Designing a minibinder against a beta-hydroxyacyl-ACP dehydratase

The target is a beta-hydroxyacyl-ACP dehydratase, an enzyme of fatty acid synthesis, from a Halobacteriovoraceae bacterium. Its binding site combines short stretches of helix, exposed strand and surrounding loops, with aromatic side chains scattered among polar ones.

Target sequence, possibly one domain of the protein: MNIKELIPQREPFLFIDHILEVDAQTIKSEMTFTPELDFFQGHFPSNPIVPGVILNEHCFQTAAAFIAKNEGGINNQLAVVSRVQSAKFKNLVKPEDKIISTTTLVERIANAAFFKSVVLNQDKQKVLIIEFSVALVGDGHA

Starting binder, 94 residues long: DDDDDDDYDIYYSPELLKKLIKKQREVHEKFYKNNDETEDGFKELVEEIKEQKKDMAKGASPKEKEFIKFEFETELESLKMVFGFDDDVDIDLD

The predicted pose of the binder on its target:
Amino acid sequence: MNIKELIPQREPFLFIDHILEVDAQTIKSEMTFTPELDFFQGHFPSNPIVPGVILNEHCFQTAAAFIAKNEGGINNQLAVVSRVQSAKFKNLVKPEDKIISTTTLVERIANAAFFKSVVLNQDKQKVLIIEFSVALVGDGHA
Amino acid sequence: DDDDDDDYDIYYSPELLKKLIKKQREVHEKFYKNNDETEDGFKELVEEIKEQKKDMAKGASPKEKEFIKFEFETELESLKMVFGFDDDVDIDLD
Repeated sequence: MNIKELIPQREPFLFIDHILEVDAQTIKSEMTFTPELDFFQGHFPSNPIVPGVILNEHCFQTAAAFIAKNEGGINNQLAVVSRVQSAKFKNLVKPEDKIISTTTLVERIANAAFFKSVVLNQDKQKVLIIEFSVALVGDGHA
Repeated sequence: DDDDDDDYDIYYSPELLKKLIKKQREVHEKFYKNNDETEDGFKELVEEIKEQKKDMAKGASPKEKEFIKFEFETELESLKMVFGFDDDVDIDLD
């Protein structure tokens, strides 16, 4: 399944390599962080680590892909994160690491969809657990 | 700790996120030009990040300030995990 058909983000701001599975309630995605990614140059020169903001964005893009697949289309009006209820970082992600994320639709109320993402590394250790909501209709502005 | 530790009422903006990432990179590049990766150096980096976030918050809406605060806390968690930085650092964007 081609992620570029589901969401509008492109390199260098696209943080999903593949969508592995999608069903009515759950989407699985993966990304491998190669050493050439430019954010490693500054974060941190002697100890390269994927910034937490990039891991958050990976989860948000995964939820947007879920919506595109299950809600009948992609557009920037449908992919607006409206609230983050919780974000817990458990382990670092380093160059050459791979993450596999399971993002679950927890609840749909009116024009909001509530998600929980669990991000694991290649050793099945938890990296990030994040709960957030997304606005489902035509509000691409803050 | 009040009623919603990790609960942020934000309006995510891809444009604001791109701006935050660009500004964060500028702070890191300036820091490594002048400092070493010591505990004192990283405490100084945290203070530089705080000042950057305060500047970004000038004129920002309440929801944008919440997003900026969320991103600050996300970055602080990375510093705590990587370098053993154990101070609780708050930021006041009001």

All structures here are computed, so every effect on binding is a prediction, not a measurement. The binder meets the site with its first and third helices and two loops. Edits always refer to the binder, and each design is compared with the baseline, the best design up to that point.

What does D6V do in the binder's opening loop? The design is inferior by the score. The aspartate only grazes target V84 and Q85, and the valine version cannot be placed reliably. So slight a contact does not explain the loss.

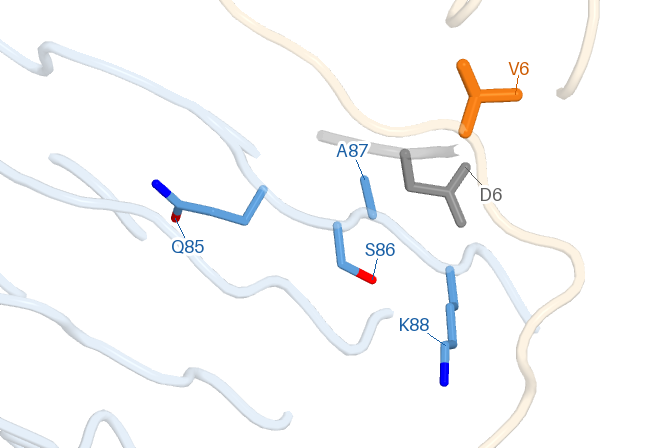
D6V beside target Q85, S86, A87 and K88, with the old side chain gray, the new one orange and target residues blue. In every panel, a dashed line is a polar contact in that particular model; only those that persist from model to model count as bonds in the text.

How does Y32F+T74E+E77L fare? The modelled interface deteriorates, and the pose becomes uncertain. In the baseline, binder Y32 rests on target F44 and P45, while binder E77 brushes target F89. Binder T74, on the third helix, fits against target G52, V53 and F89 and hydrogen-bonds to N56. A long, charged glutamate may suit that snug spot poorly, but the three edits cannot be separated here.

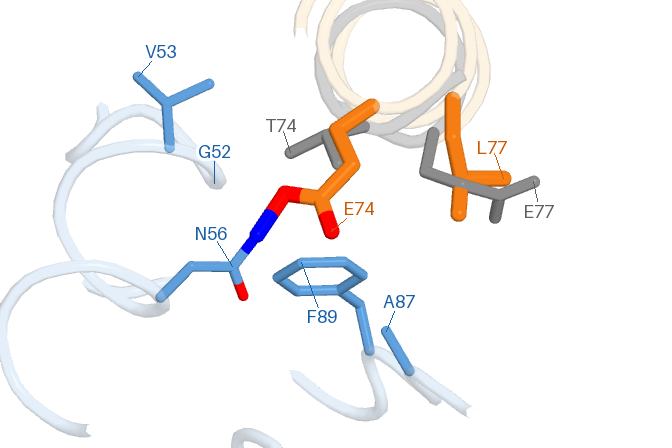
T74E and E77L with target G52, V53, N56, A87 and F89.

What follows from I10T+Y12E+V82T? This design is far inferior by the score and has no dependable pose. Binder I10 and Y12 originally form backbone hydrogen bonds with the target strand at S82 and V81. The tyrosine also lies against target E57, F60 and V81 and hydrogen-bonds to E57, while binder V82 touches target I49 and L92. Replacing the ring with an acid next to another acid is a plausible cause, though both threonines also remove nonpolar surface.

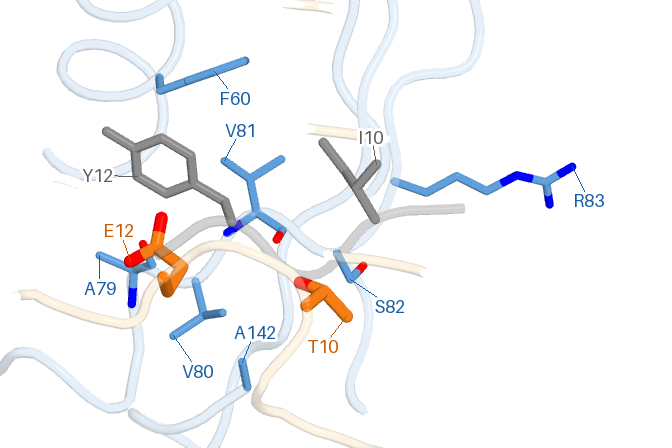
Y12E and I10T laid onto the earlier pose, near target F60, V81, S82 and R83.

What is the effect of I21F, on the first helix? The modelled interface deteriorates. The isoleucine sits against target F13, and no reliable arrangement emerges with phenylalanine. Both are hydrophobic, so the difficulty may be fitting a broad, rigid ring into the space.

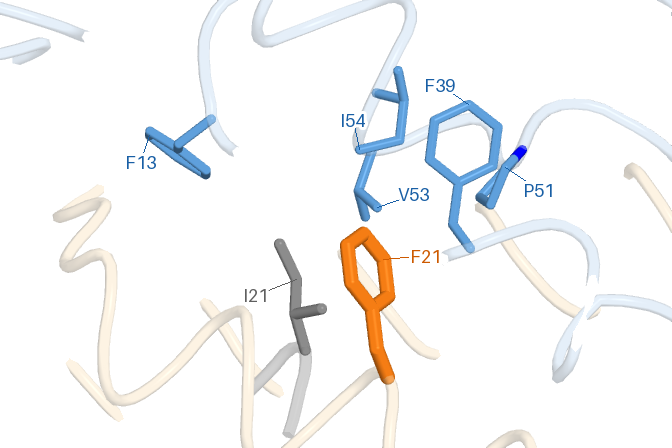
I21F among target F13, F39, P51, V53 and I54.

How does I10H compare with the baseline? It is inferior by the score, with an uncertain pose. Binder I10 bonds to target S82 through its backbone, which histidine could also do, so the contacts give no direct explanation. Isoleucine's preference for an extended chain may help, although the earlier threonine shares that preference and was never tested alone.

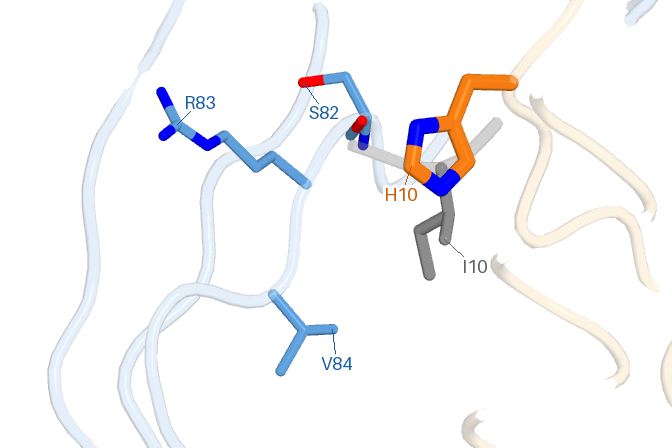
I10H laid onto the earlier pose, beside target S82, R83 and V84.

What happens with M81E, on the third helix? The modelled interface deteriorates sharply, leaving no trustworthy pose. The methionine lies across target F89, N91 and L92. Glutamate has a similar reach, but it probably pays heavily for bringing a charge against the phenylalanine and leucine.

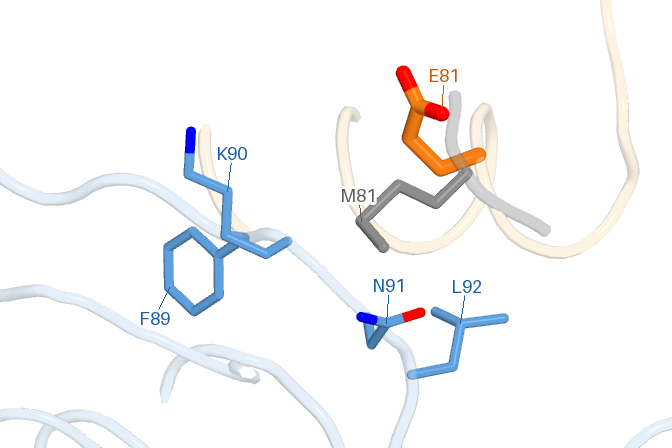
M81E laid onto the earlier pose, with target F89, K90, N91 and L92.

Where does Q24L+Y32R+E77L rank? It is about level by the score, so the baseline stays. Binder L24 and L77 turn glancing contacts with target V53 and F89, respectively, into firmer packing. Binder R32 keeps target P45 but loses F44. Elsewhere, binder E75 gains a hydrogen bond to target H43, and binder T74 loses touch with target V53. Gains and losses may cancel. Since E77L is tolerated in this company, it looks a less likely culprit in Y32F+T74E+E77L.

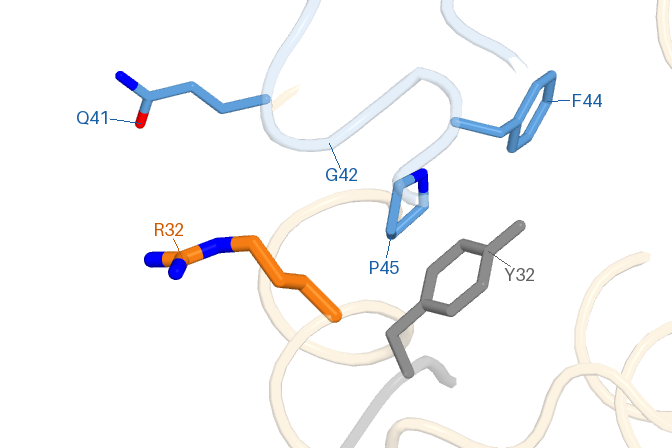
Y32R with target Q41, G42, F44 and P45.

What does the added hydroxyl of F70Y do? The modelled interface holds steady, and the edit is not kept. The phenylalanine on the third helix contacts target N56, V84 and A87. Tyrosine trades V84 for V53 and adds a hydrogen bond to N56. Meanwhile, backbone bonds from binder Y8 and I10 to target V84 and S82 give way to bonds from binder Y8 and Y12 to target Q85 and S82. A new hydrogen bond need not bring a net gain when its surroundings rearrange.

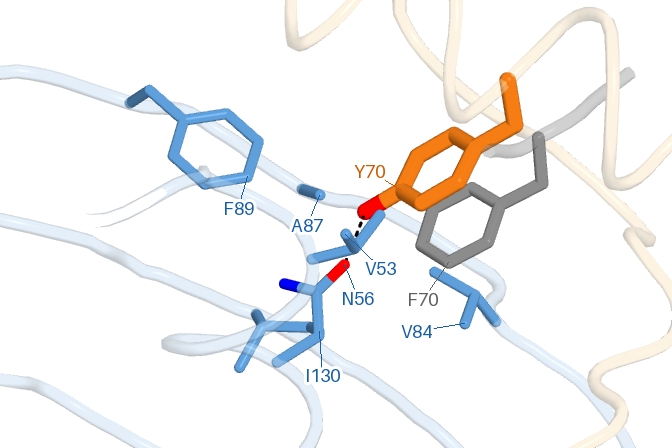
F70Y with target V53, N56, V84, A87 and F89.

How does T74V turn out? The design is inferior by the score, and its placement is unreliable. Valine has nearly the shape of threonine but lacks the hydroxyl that bonds to target N56. Taken with the earlier design containing T74E, this suggests that the position needs both small size and hydrogen bonding.

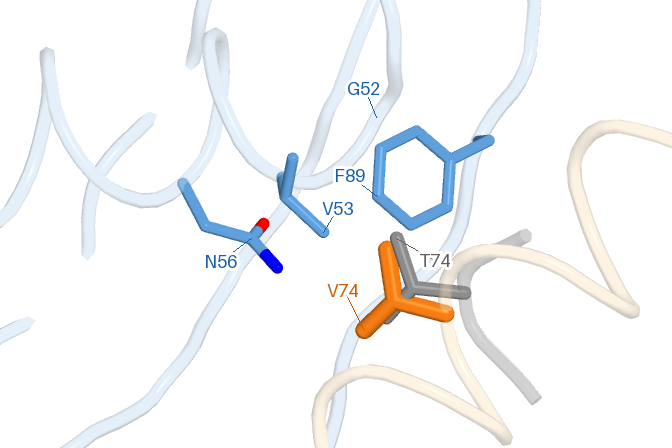
T74V with target G52, V53, N56 and F89.

What comes of K18R, on the first helix? The modelled interface deteriorates, and no convincing pose is found. The lysine lies against target F13. Arginine keeps the positive charge but ends in a wider, flat group that may fit less well, though the contacts do not settle the reason.

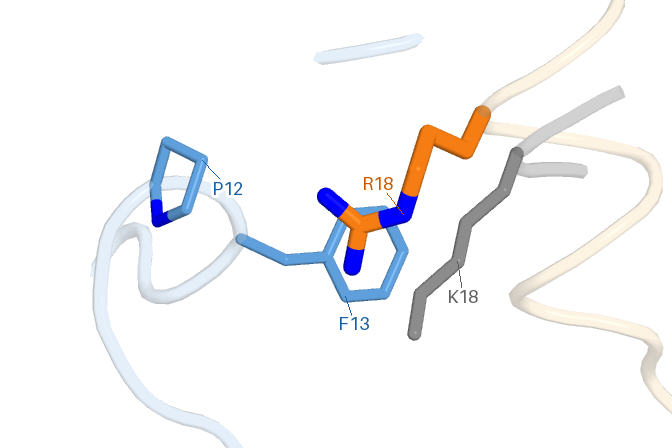
K18R beside target P12 and F13.

What does E77Q change on the third helix? The design is superior by the score and becomes the baseline. Where glutamate barely reaches target F89, glutamine rests against it and hydrogen-bonds to its backbone. The amide is uncharged and can donate a hydrogen bond, which probably suits a spot offering both a ring and exposed backbone. The gain comes even though binder Y12 loses its backbone bond to target V81 and binder T74 loses contact with target V53.

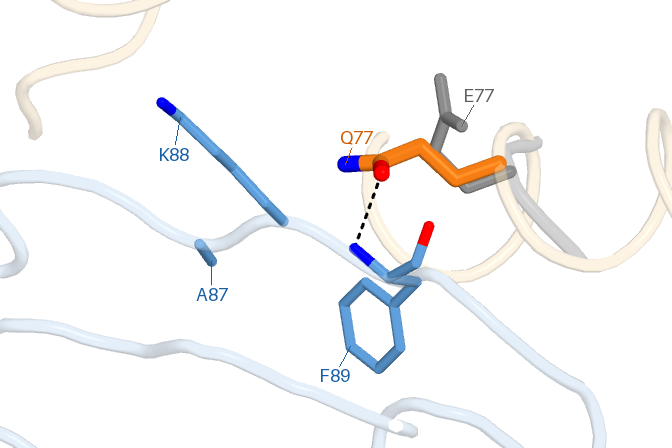
E77Q with target A87, K88 and F89.

How does L79I, further along that helix, perform? It is far inferior by the score, with no reliable pose. The leucine presses against target F44. Isoleucine has the same atoms but branches nearer the backbone, which may spoil the fit to that ring or make the helix less stable.

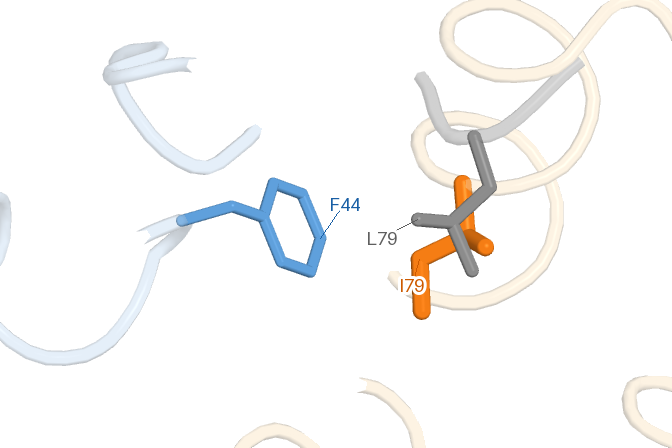
L79I beside target F44.

What is the result of P14R+Y32F+S78Q? The modelled interface improves, and all three edits enter the baseline. On the first helix, binder R14 reaches target Q9, whereas proline has no steady contact. Binder F32 keeps the tyrosine's contacts with target F44 and P45. The largest change is on the third helix, where binder S78 only skims target G52 and L92. Glutamine there packs against target I49, P51 and L92 and hydrogen-bonds to the backbone of V50 and G52. Its reach and amide make it a likely contributor, but no design isolates it.

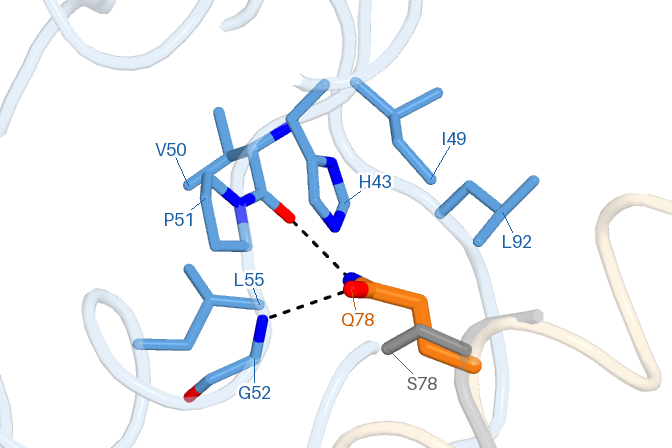
S78Q with target H43, I49, V50, P51, G52 and L92.

What does D9F do in the opening loop? By the score, it is inferior. The aspartate has no lasting target contact, whereas phenylalanine settles on target V81 and the pose shifts. Binder R14 and L17 gain contact with target F13, but binder Y12 loses its hydrogen bond to target E57 and its packing on V81. The new ring seems to displace a more useful one.

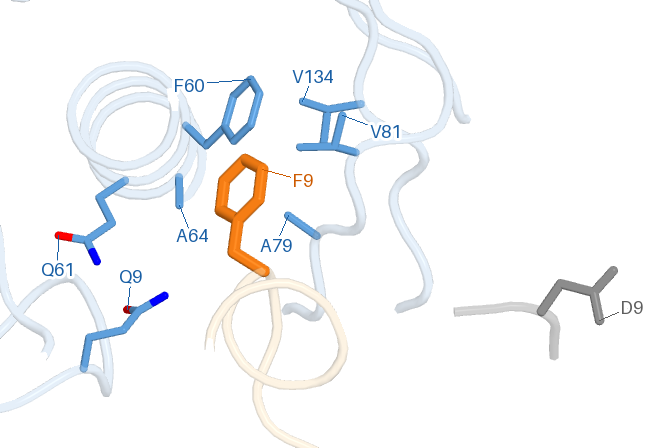
D9F, with the old binder laid onto the new pose, near target Q9, F60, Q61 and V81.

How does E37Y, in the loop after the first helix, compare? The modelled interface improves, giving a new baseline. By this stage the glutamate only brushes target S46 and N47, and tyrosine forms a hydrogen bond to N47. Its long, rigid side chain may present a polar group more effectively. Binder R14 and L17 also gain target F13, while binder H28 loses target H43 and binder Q78 loses target I49, so the benefit may not be purely local.

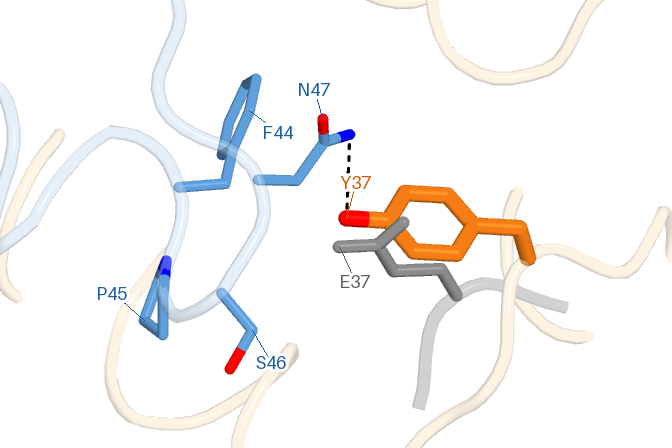
E37Y with target F44, P45, S46 and N47.

Where does H28N+E29K+F85Y stand? It is inferior by the score. On the first helix, binder N28 retains the histidine's contact with target F44, and binder K29 adds target Q41 to the existing contact with G42. Binder position 85 has no steady target contact with either ring. Binder E75 gains packing and a hydrogen bond with target H43, but binder L17 loses target F13 and binder R25 loses target G42. Those losses may matter, though no single edit can be blamed.

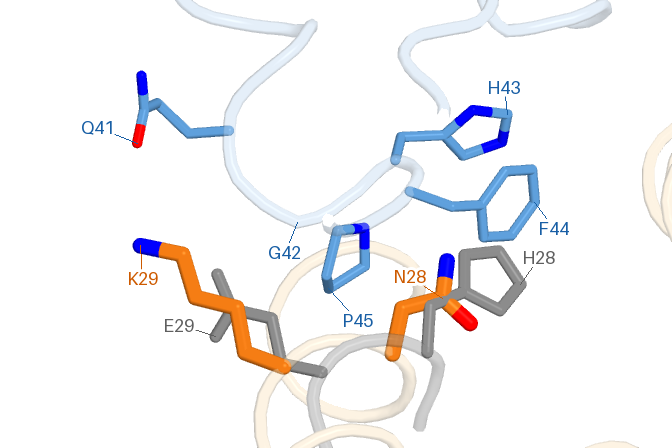
H28N and E29K with target Q41, G42, H43, F44 and P45.

What does D9F do now that the baseline carries E37Y? The modelled interface deteriorates again. This time neither aspartate nor phenylalanine holds a target contact. Binder I21 gains target I54, but binder Y12 loses its hydrogen bond to target E57 and its packing on F60 and V81. The tyrosine is disturbed in both D9F designs, which suggests that this disturbance is the real cost.

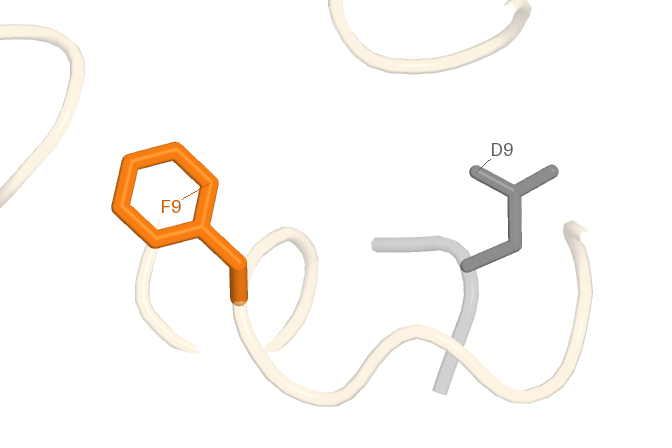
D9F with the old binder laid onto the new pose, and no target residue near enough to draw.

The best design overall carries P14R+Y32F+E37Y+E77Q+S78Q. It is far superior to the start by the score, and its interface is predicted with confidence.

Final binder: DDDDDDDYDIYYSRELLKKLIKKQREVHEKFFKNNDYTEDGFKELVEEIKEQKKDMAKGASPKEKEFIKFEFETELQQLKMVFGFDDDVDIDLD

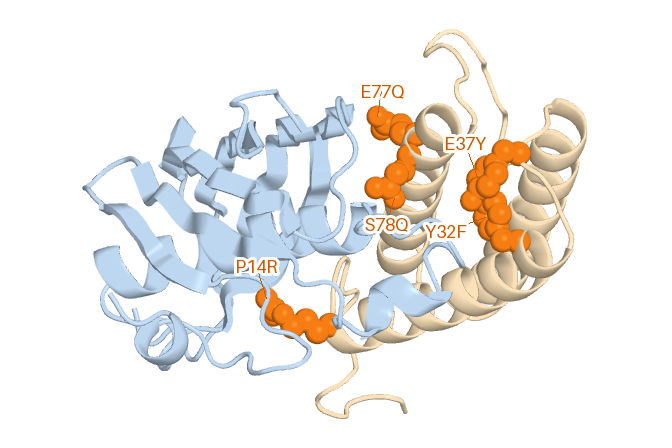
The whole final complex, with the target pale blue, the binder pale orange and side chains that differ from the start as orange spheres.

The predictions favor a binder that covers the target's exposed aromatic rings with well-fitted side chains. Binder L17, K18 and I21 lie on target F13. Binder H28, F32, L79 and V82 surround target F44, and binder M81 covers target F89 and L92. Binder position 70 accepts phenylalanine or tyrosine beside target N56 and A87.

Around this packing, the models favor uncharged hydrogen-bonding groups. Binder T74 supplies a small hydroxyl side chain to target N56, and binder Y12 and Y37 reach target E57 and N47, respectively. Binder Q77 bonds to the target backbone at A87 and F89, and binder Q78 does so at V50 and G52. Binder R14 and R25 add salt bridges to target E57 and D38, although neither these arginines nor Q78 is tested alone.

The predictions argue against an acid at binder position 81, losing the hydroxyl at 74, a ring at 21, and edits that dislodge binder Y12. The opening loop also tolerates D6V and I10H poorly. Even the conservative edits L79I and K18R weaken predicted binding, so this target appears to care about a side chain's exact shape as well as its chemical class.